Student: The target is VP5, from unclassified Microviridae: MTLEIYAIKDELAGTFGNLMIMNPKVVQRTFKWLTAETEKADCDDKRIYKMGIYDNETGQIQSQTPELVYNMEQEKKAMEEK

The starting minibinder is: ELKEVVEINGAAAFDLRSSSKDVRRFIASARFEDGSVHLVKAKYENGKFSVEKILEPLDDFNDVVFSYPELN

This is the structural model for those sequences.
Amino acid sequence: MTLEIYAIKDELAGTFGNLMIMNPKVVQRTFKWLTAETEKADCDDKRIYKMGIYDNETGQIQSQTPELVYNMEQEKKAMEEK
Amino acid sequence: ELKEVVEINGAAAFDLRSSSKDVRRFIASARFEDGSVHLVKAKYENGKFSVEKILEPLDDFNDVVFSYPELN
Repeated sequence: MTLEIYAIKDELAGTFGNLMIMNPKVVQRTFKWLTAETEKADCDDKRIYKMGIYDNETGQIQSQTPELVYNMEQEKKAMEEK
Repeated sequence: ELKEVVEINGAAAFDLRSSSKDVRRFIASARFEDGSVHLVKAKYENGKFSVEKILEPLDDFNDVVFSYPELN
């Protein structure tokens, strides 16, 4: 099965955090829960990037240029404005 | 009501760098003693993992897998 690899980037520090490996079917709701359960100050300057894929049957990892997929800062602001 | 957790998937830290300095919190999959699997808010503090909040059911313990053995 092909899993997806993500990392949260601290845009202020310019560094990526630990890798997260997820089934594609849970990616979006995992990011929504993560943002909902994280204090606003900790969402500031945070963006989530797709880093690659991992096939858990072959053990192969394929990296990619980090691709922005979720903006925690913007999504947290949207959650709090409701 | 609150279930006993048996296992939190992936020993690796799911580190939010701007989290509280005395604790680290992350989202993970967890297996409970009744055999159920849930997405959870987990906490790592003083070398210990715990479930802070159960978020929603998952189909598979491996839906969220961490590959890092290191924390901090």

Tutor: Every structure and effect here comes from comparing computed predictions, not from measurement.

Student: What would you expect G10L+P69Q to do to binding?

Tutor: Probably strengthen it, so this becomes the template, the design we build on. P69 has no lasting contact, whereas Q69 rests against target N18 and hydrogen-bonds to its backbone. Position 10 stays off the interface, but the pose shifts, so neither change earns sole credit.

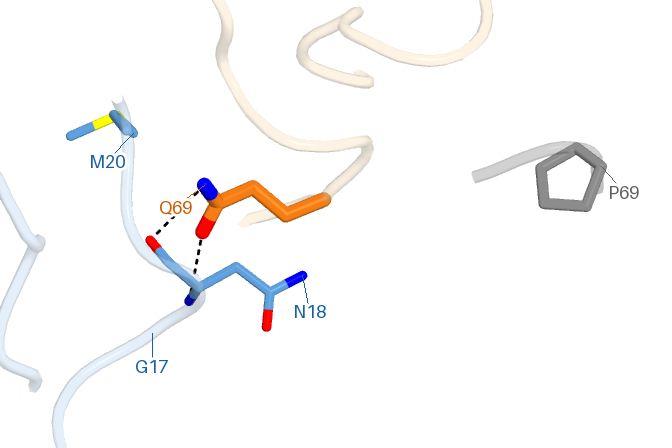
P69Q near target G17, N18 and M20, with the old binder overlaid on the new pose (old side chain gray, new orange, target blue). Each close-up shows one of several predicted models, with close polar atoms joined by dashes; the description keeps to bonds found in a majority of the models.

Student: What happens when the binder carries L55Y+Q69P?

Tutor: Binding probably deteriorates, so the template stays. Y55 keeps leucine's contact with target W33 and adds a hydrogen bond to E37. However, restoring proline removes position 69's hold on target N18, which may outweigh that gain.

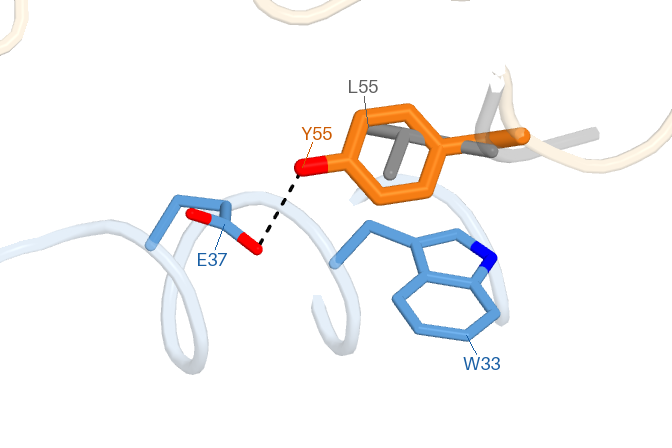
L55Y beside target W33 and E37.

Student: If R17M+L58R were the only difference from the template, would binding remain the same?

Tutor: No, it is predicted to fall sharply. In the template's loops, R17 forms a salt bridge with target D42, and L58 touches target V26. The variant cannot be placed reliably, so blaming the lost charge pair or hydrophobic contact is an inference.

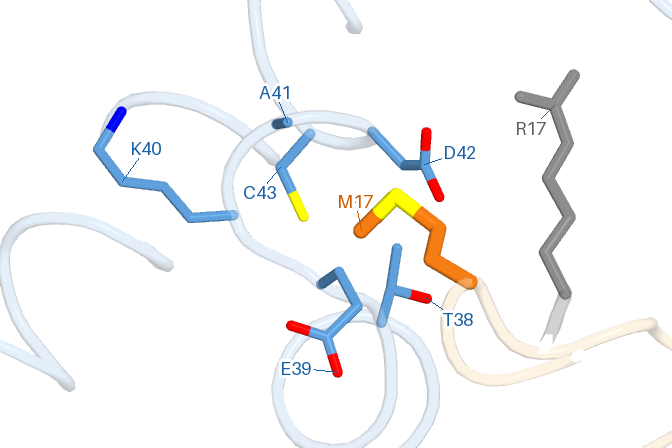
R17M overlaid on the earlier pose, near target T38 through C43.

Student: What do you expect from E56Q?

Tutor: Probably stronger binding, and it is carried forward. This strand residue still lies against target R29, but gives up its salt bridge there and its hydrogen bond to W33. Binder K53 and the L55 backbone now engage W33, and binder I27 meets target L34. Perhaps the neutral amide lets the sheet settle better.

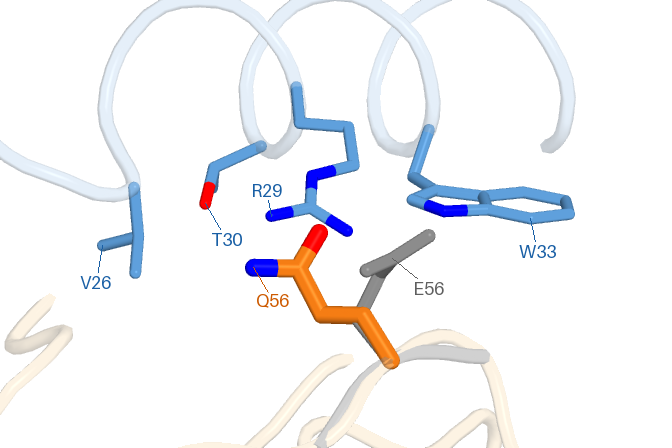
E56Q among target V26, R29, T30 and W33.

Student: How does binding respond to D63Q+V64Y+L71T?

Tutor: It probably deteriorates greatly, and no dependable pose emerges. The template's D63 hydrogen-bonds to target N23, its V64 touches target M22 and T30, and its L71 nestles against target I8, D42 and K46. The larger residues may crowd their sites, and threonine offers less hydrophobic surface.

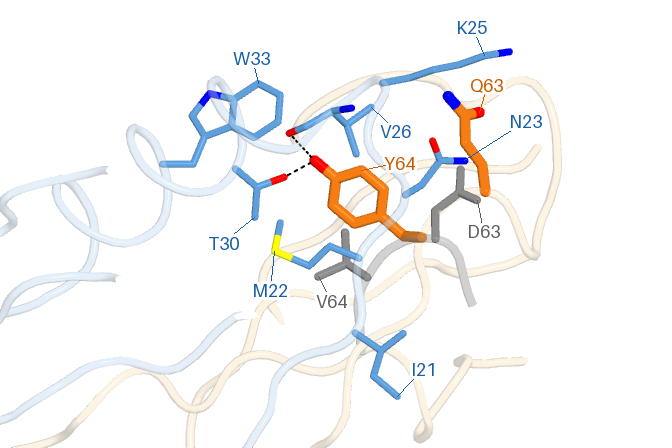
V64Y and D63Q near target M22, N23 and T30.

Student: Would binding stay the same with K41Y+F66L+N72S?

Tutor: No, a large decrease is predicted, with the pose uncertain. Tyrosine cannot replace K41's salt bridge to target E37, and leucine may underfill F66's site on target M20, M22 and T30. Binder N72 only grazes the target, so it seems a less likely cause.

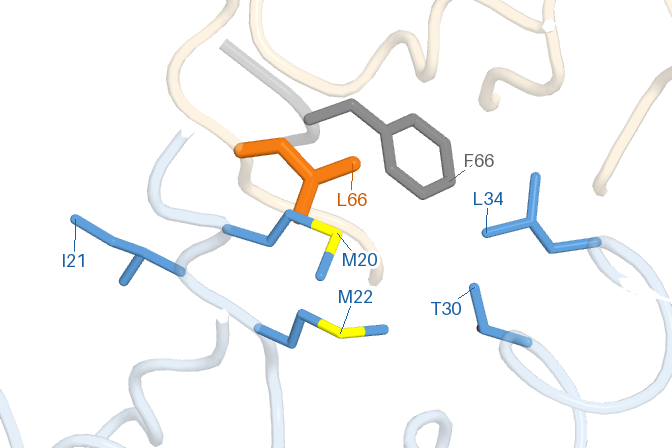
F66L near target M20, M22, T30 and L34.

Student: What would S19D+S67T do, if anything?

Tutor: Probably nothing, so the template stands. T67 keeps serine's hydrogen bonds to target N18 and L19 and adds packing against N18. D19 puts a negative charge near target E39, where serine had no regular contact. The effects may cancel, or both be small.

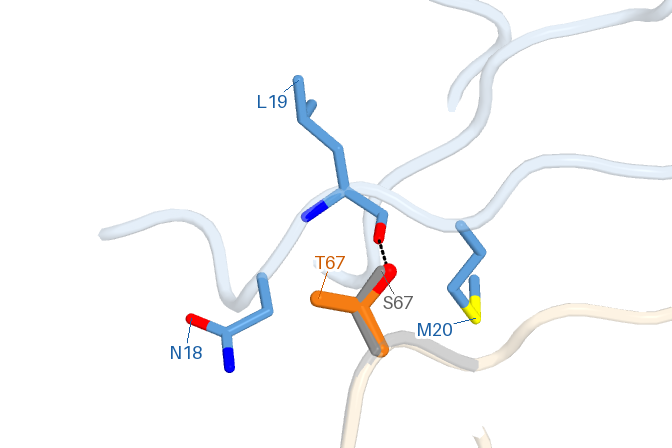
S67T beside target N18, L19 and M20.

Student: What happens with D63W+N72H?

Tutor: Binding probably becomes much weaker, and the model cannot settle on a pose. D63 meets target N23 through both backbone and side chain, while N72 hardly engages. Bulky tryptophan plausibly disrupts that compact polar contact.

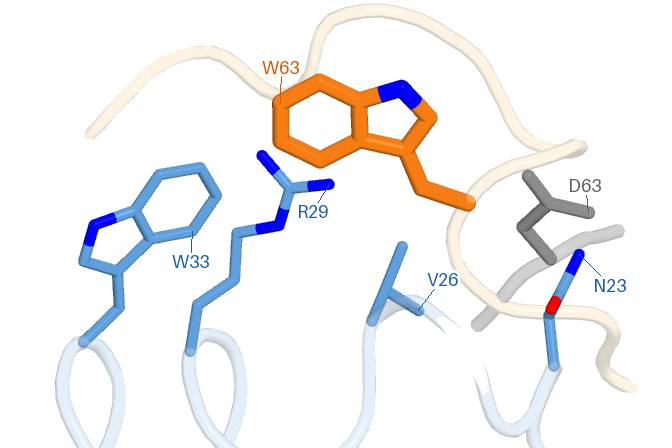
D63W near target N23, V26, R29 and W33.

Student: Would L16F+K53E leave binding unchanged?

Tutor: No, it is expected to drop steeply. Binder L16 touches target E37, while K53 pairs with that acid and lies against target W33. Glutamate could repel E37 and phenylalanine could crowd it, though there is no trustworthy pose to check.

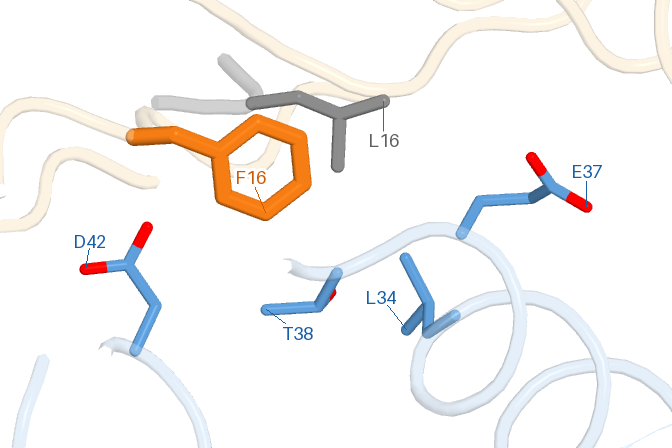
L16F near target L34, E37, T38 and D42.

Student: What would you expect of Q56Y+D63S+N72K?

Tutor: Probably weaker binding. Y56 spreads from target R29 onto V26, T30 and W33, and K72 hydrogen-bonds to target A41's backbone. But S63 keeps only the backbone pairing with target N23, and binder L55 loses its hydrogen bond to W33. The new contacts apparently do not repay the losses.

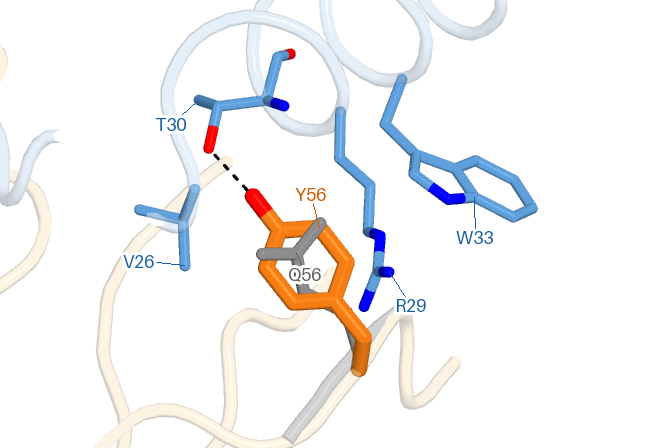
Q56Y among target V26, R29, T30 and W33.

Student: How does the binder fare with D59N+F66Q?

Tutor: Binding probably deteriorates badly, leaving no credible pose. D59 only brushes target K25, whereas F66 covers target M20, M22 and T30. Putting a polar amide on that largely hydrophobic patch is the likelier problem.

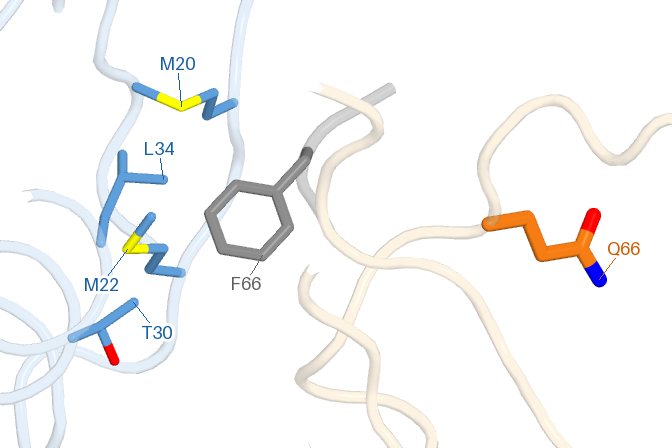
F66Q overlaid on the earlier pose, near target M20, M22, T30 and L34.

Student: With D15E+I27L+S67T as the only difference, would binding hold level?

Tutor: No, it is predicted to increase, and all three changes join the template. L27 touches target L34 and E37 as isoleucine did, T67 adds packing on target N18, and position 15 remains free. Binder R17, V65 and L71 gain contacts with target E39, I21 and M72 respectively, while some others fade. This step isolates no single cause.

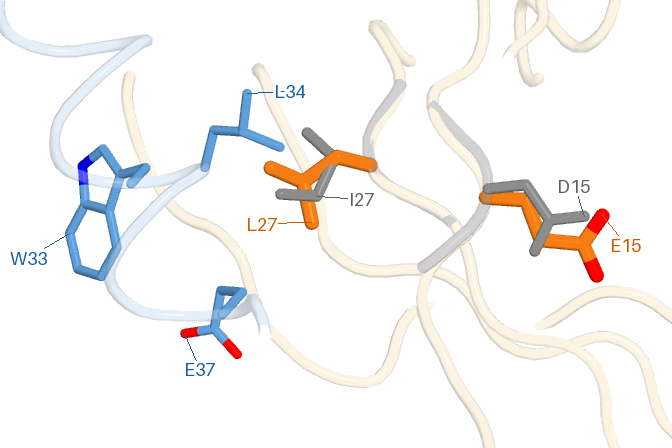
I27L and D15E, with target W33, L34 and E37.

Student: What should T67L+L71Y do to binding?

Tutor: Probably weaken it. L67 keeps backbone hydrogen bonds and moves its packing from target N18 to L19, but lacks threonine's hydroxyl. Y71 loses leucine's hold on target I8, D42, K46 and M72, suggesting the ring fits poorly there.

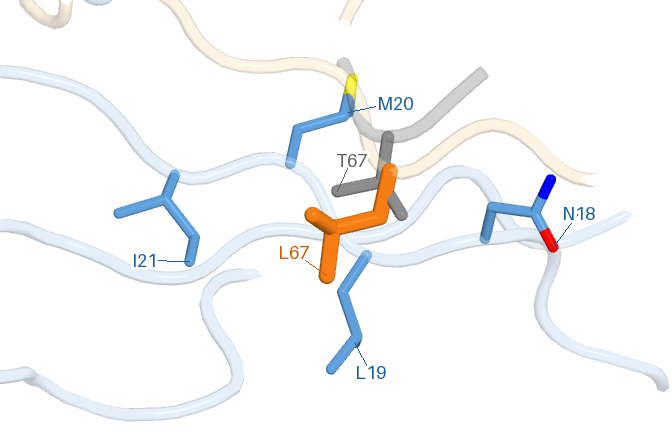
T67L beside target N18 through I21.

Student: What happens with L27I+L55V+P57H?

Tutor: Binding probably declines. I27 retains target E37 but loses L34, and V55 still touches target W33 but loses the backbone hydrogen bond. Position 57 has no lasting contact either way. Leucine's shape may suit these strand sites better than side chains that branch near the backbone.

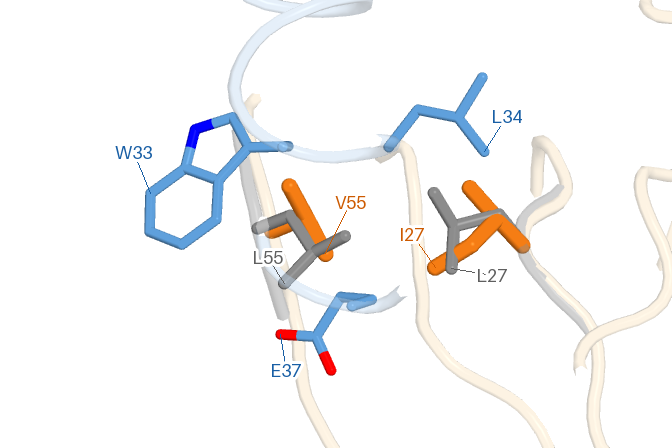
L27I and L55V near target W33, L34 and E37.

Student: Would binding be the same with L55K+V65E+L71M?

Tutor: No, a large decrease is predicted. K55 keeps target W33 and adds a salt bridge to E37, while M71 keeps leucine's partners and adds target T38. Yet position 55 loses its hydrogen bond to W33, and E65 retains only backbone pairing with target I21. Charges at formerly hydrophobic contacts may be costly, but the contacts hardly explain so steep a fall.

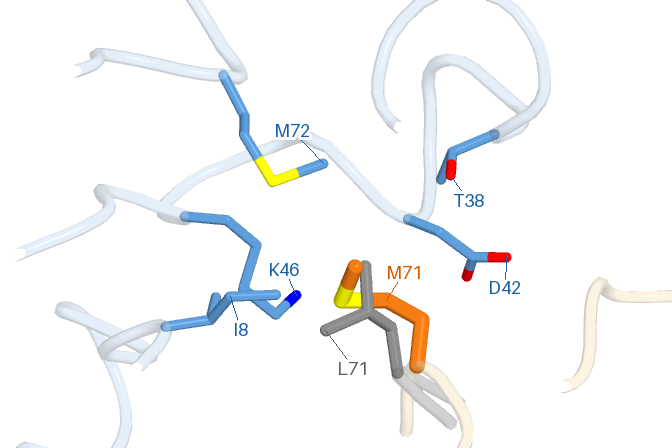
L71M among target I8, T38, D42, K46 and M72.

Student: What effect do you expect from K41R?

Tutor: Probably none, so lysine stays. Arginine preserves the salt bridge to target E37 and adds some packing, suggesting that either positive side chain serves.

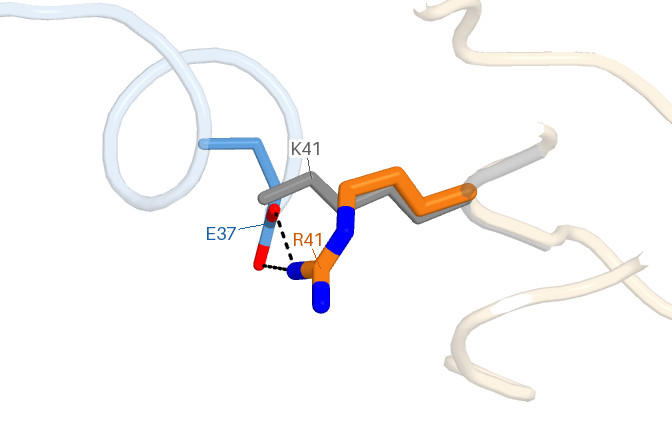
K41R beside target E37.

Student: What happens when the binder carries S29P+V37N?

Tutor: Binding probably improves, and both changes are kept. Neither strand position holds the target before or after. Binder K53 regains target W33, while binder V65 loses its packing on target I21. These contacts do not explain the improvement.

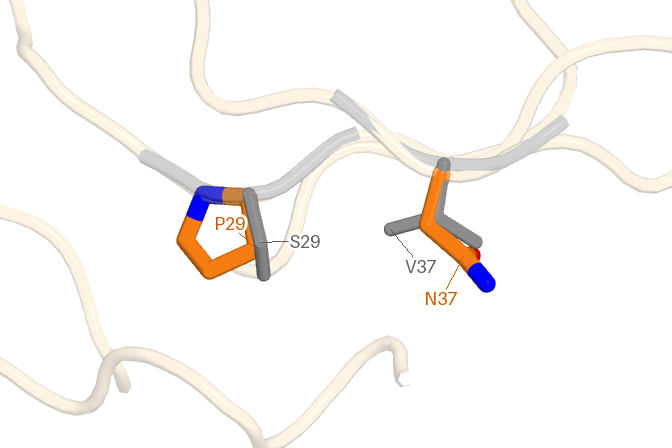
S29P and V37N, with no target residue near enough to draw.

Student: Which design is best overall?

Tutor: The one carrying G10L+D15E+I27L+S29P+V37N+E56Q+S67T+P69Q, predicted to bind far better than the start: ELKEVVEINLAAAFELRSSSKDVRRFLAPARFEDGSNHLVKAKYENGKFSVEKILQPLDDFNDVVFTYQELN

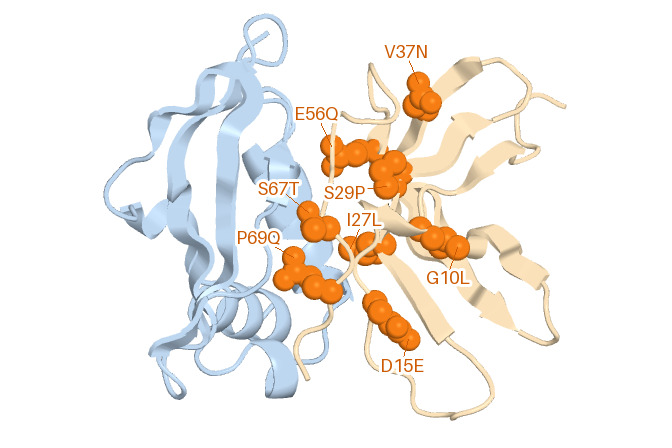
The final complex, with the target pale blue, the binder pale orange and changed side chains as orange spheres.

Student: What does this target want from a binder?

Tutor: The predictions favor a loop that hydrogen-bonds along target N18 to N23, using the V65 backbone and polar D63, T67 and Q69. They also favor hydrophobic anchors: F66 on target M20, M22 and T30, and L71 by target I8.

On the binder's sheet, they favor L27 against target L34, L55 against target W33, and neutral glutamine over glutamate at 56, the only gain traced to a single change. Positive side chains suit the target's acids, with binder 41 and 53 facing E37 and binder 17 facing D42.

They disfavor removing those positive charges or replacing D63, F66, L55 or L71, although that evidence comes from combined changes. An extra salt bridge or a larger ring does not by itself ensure better predicted binding.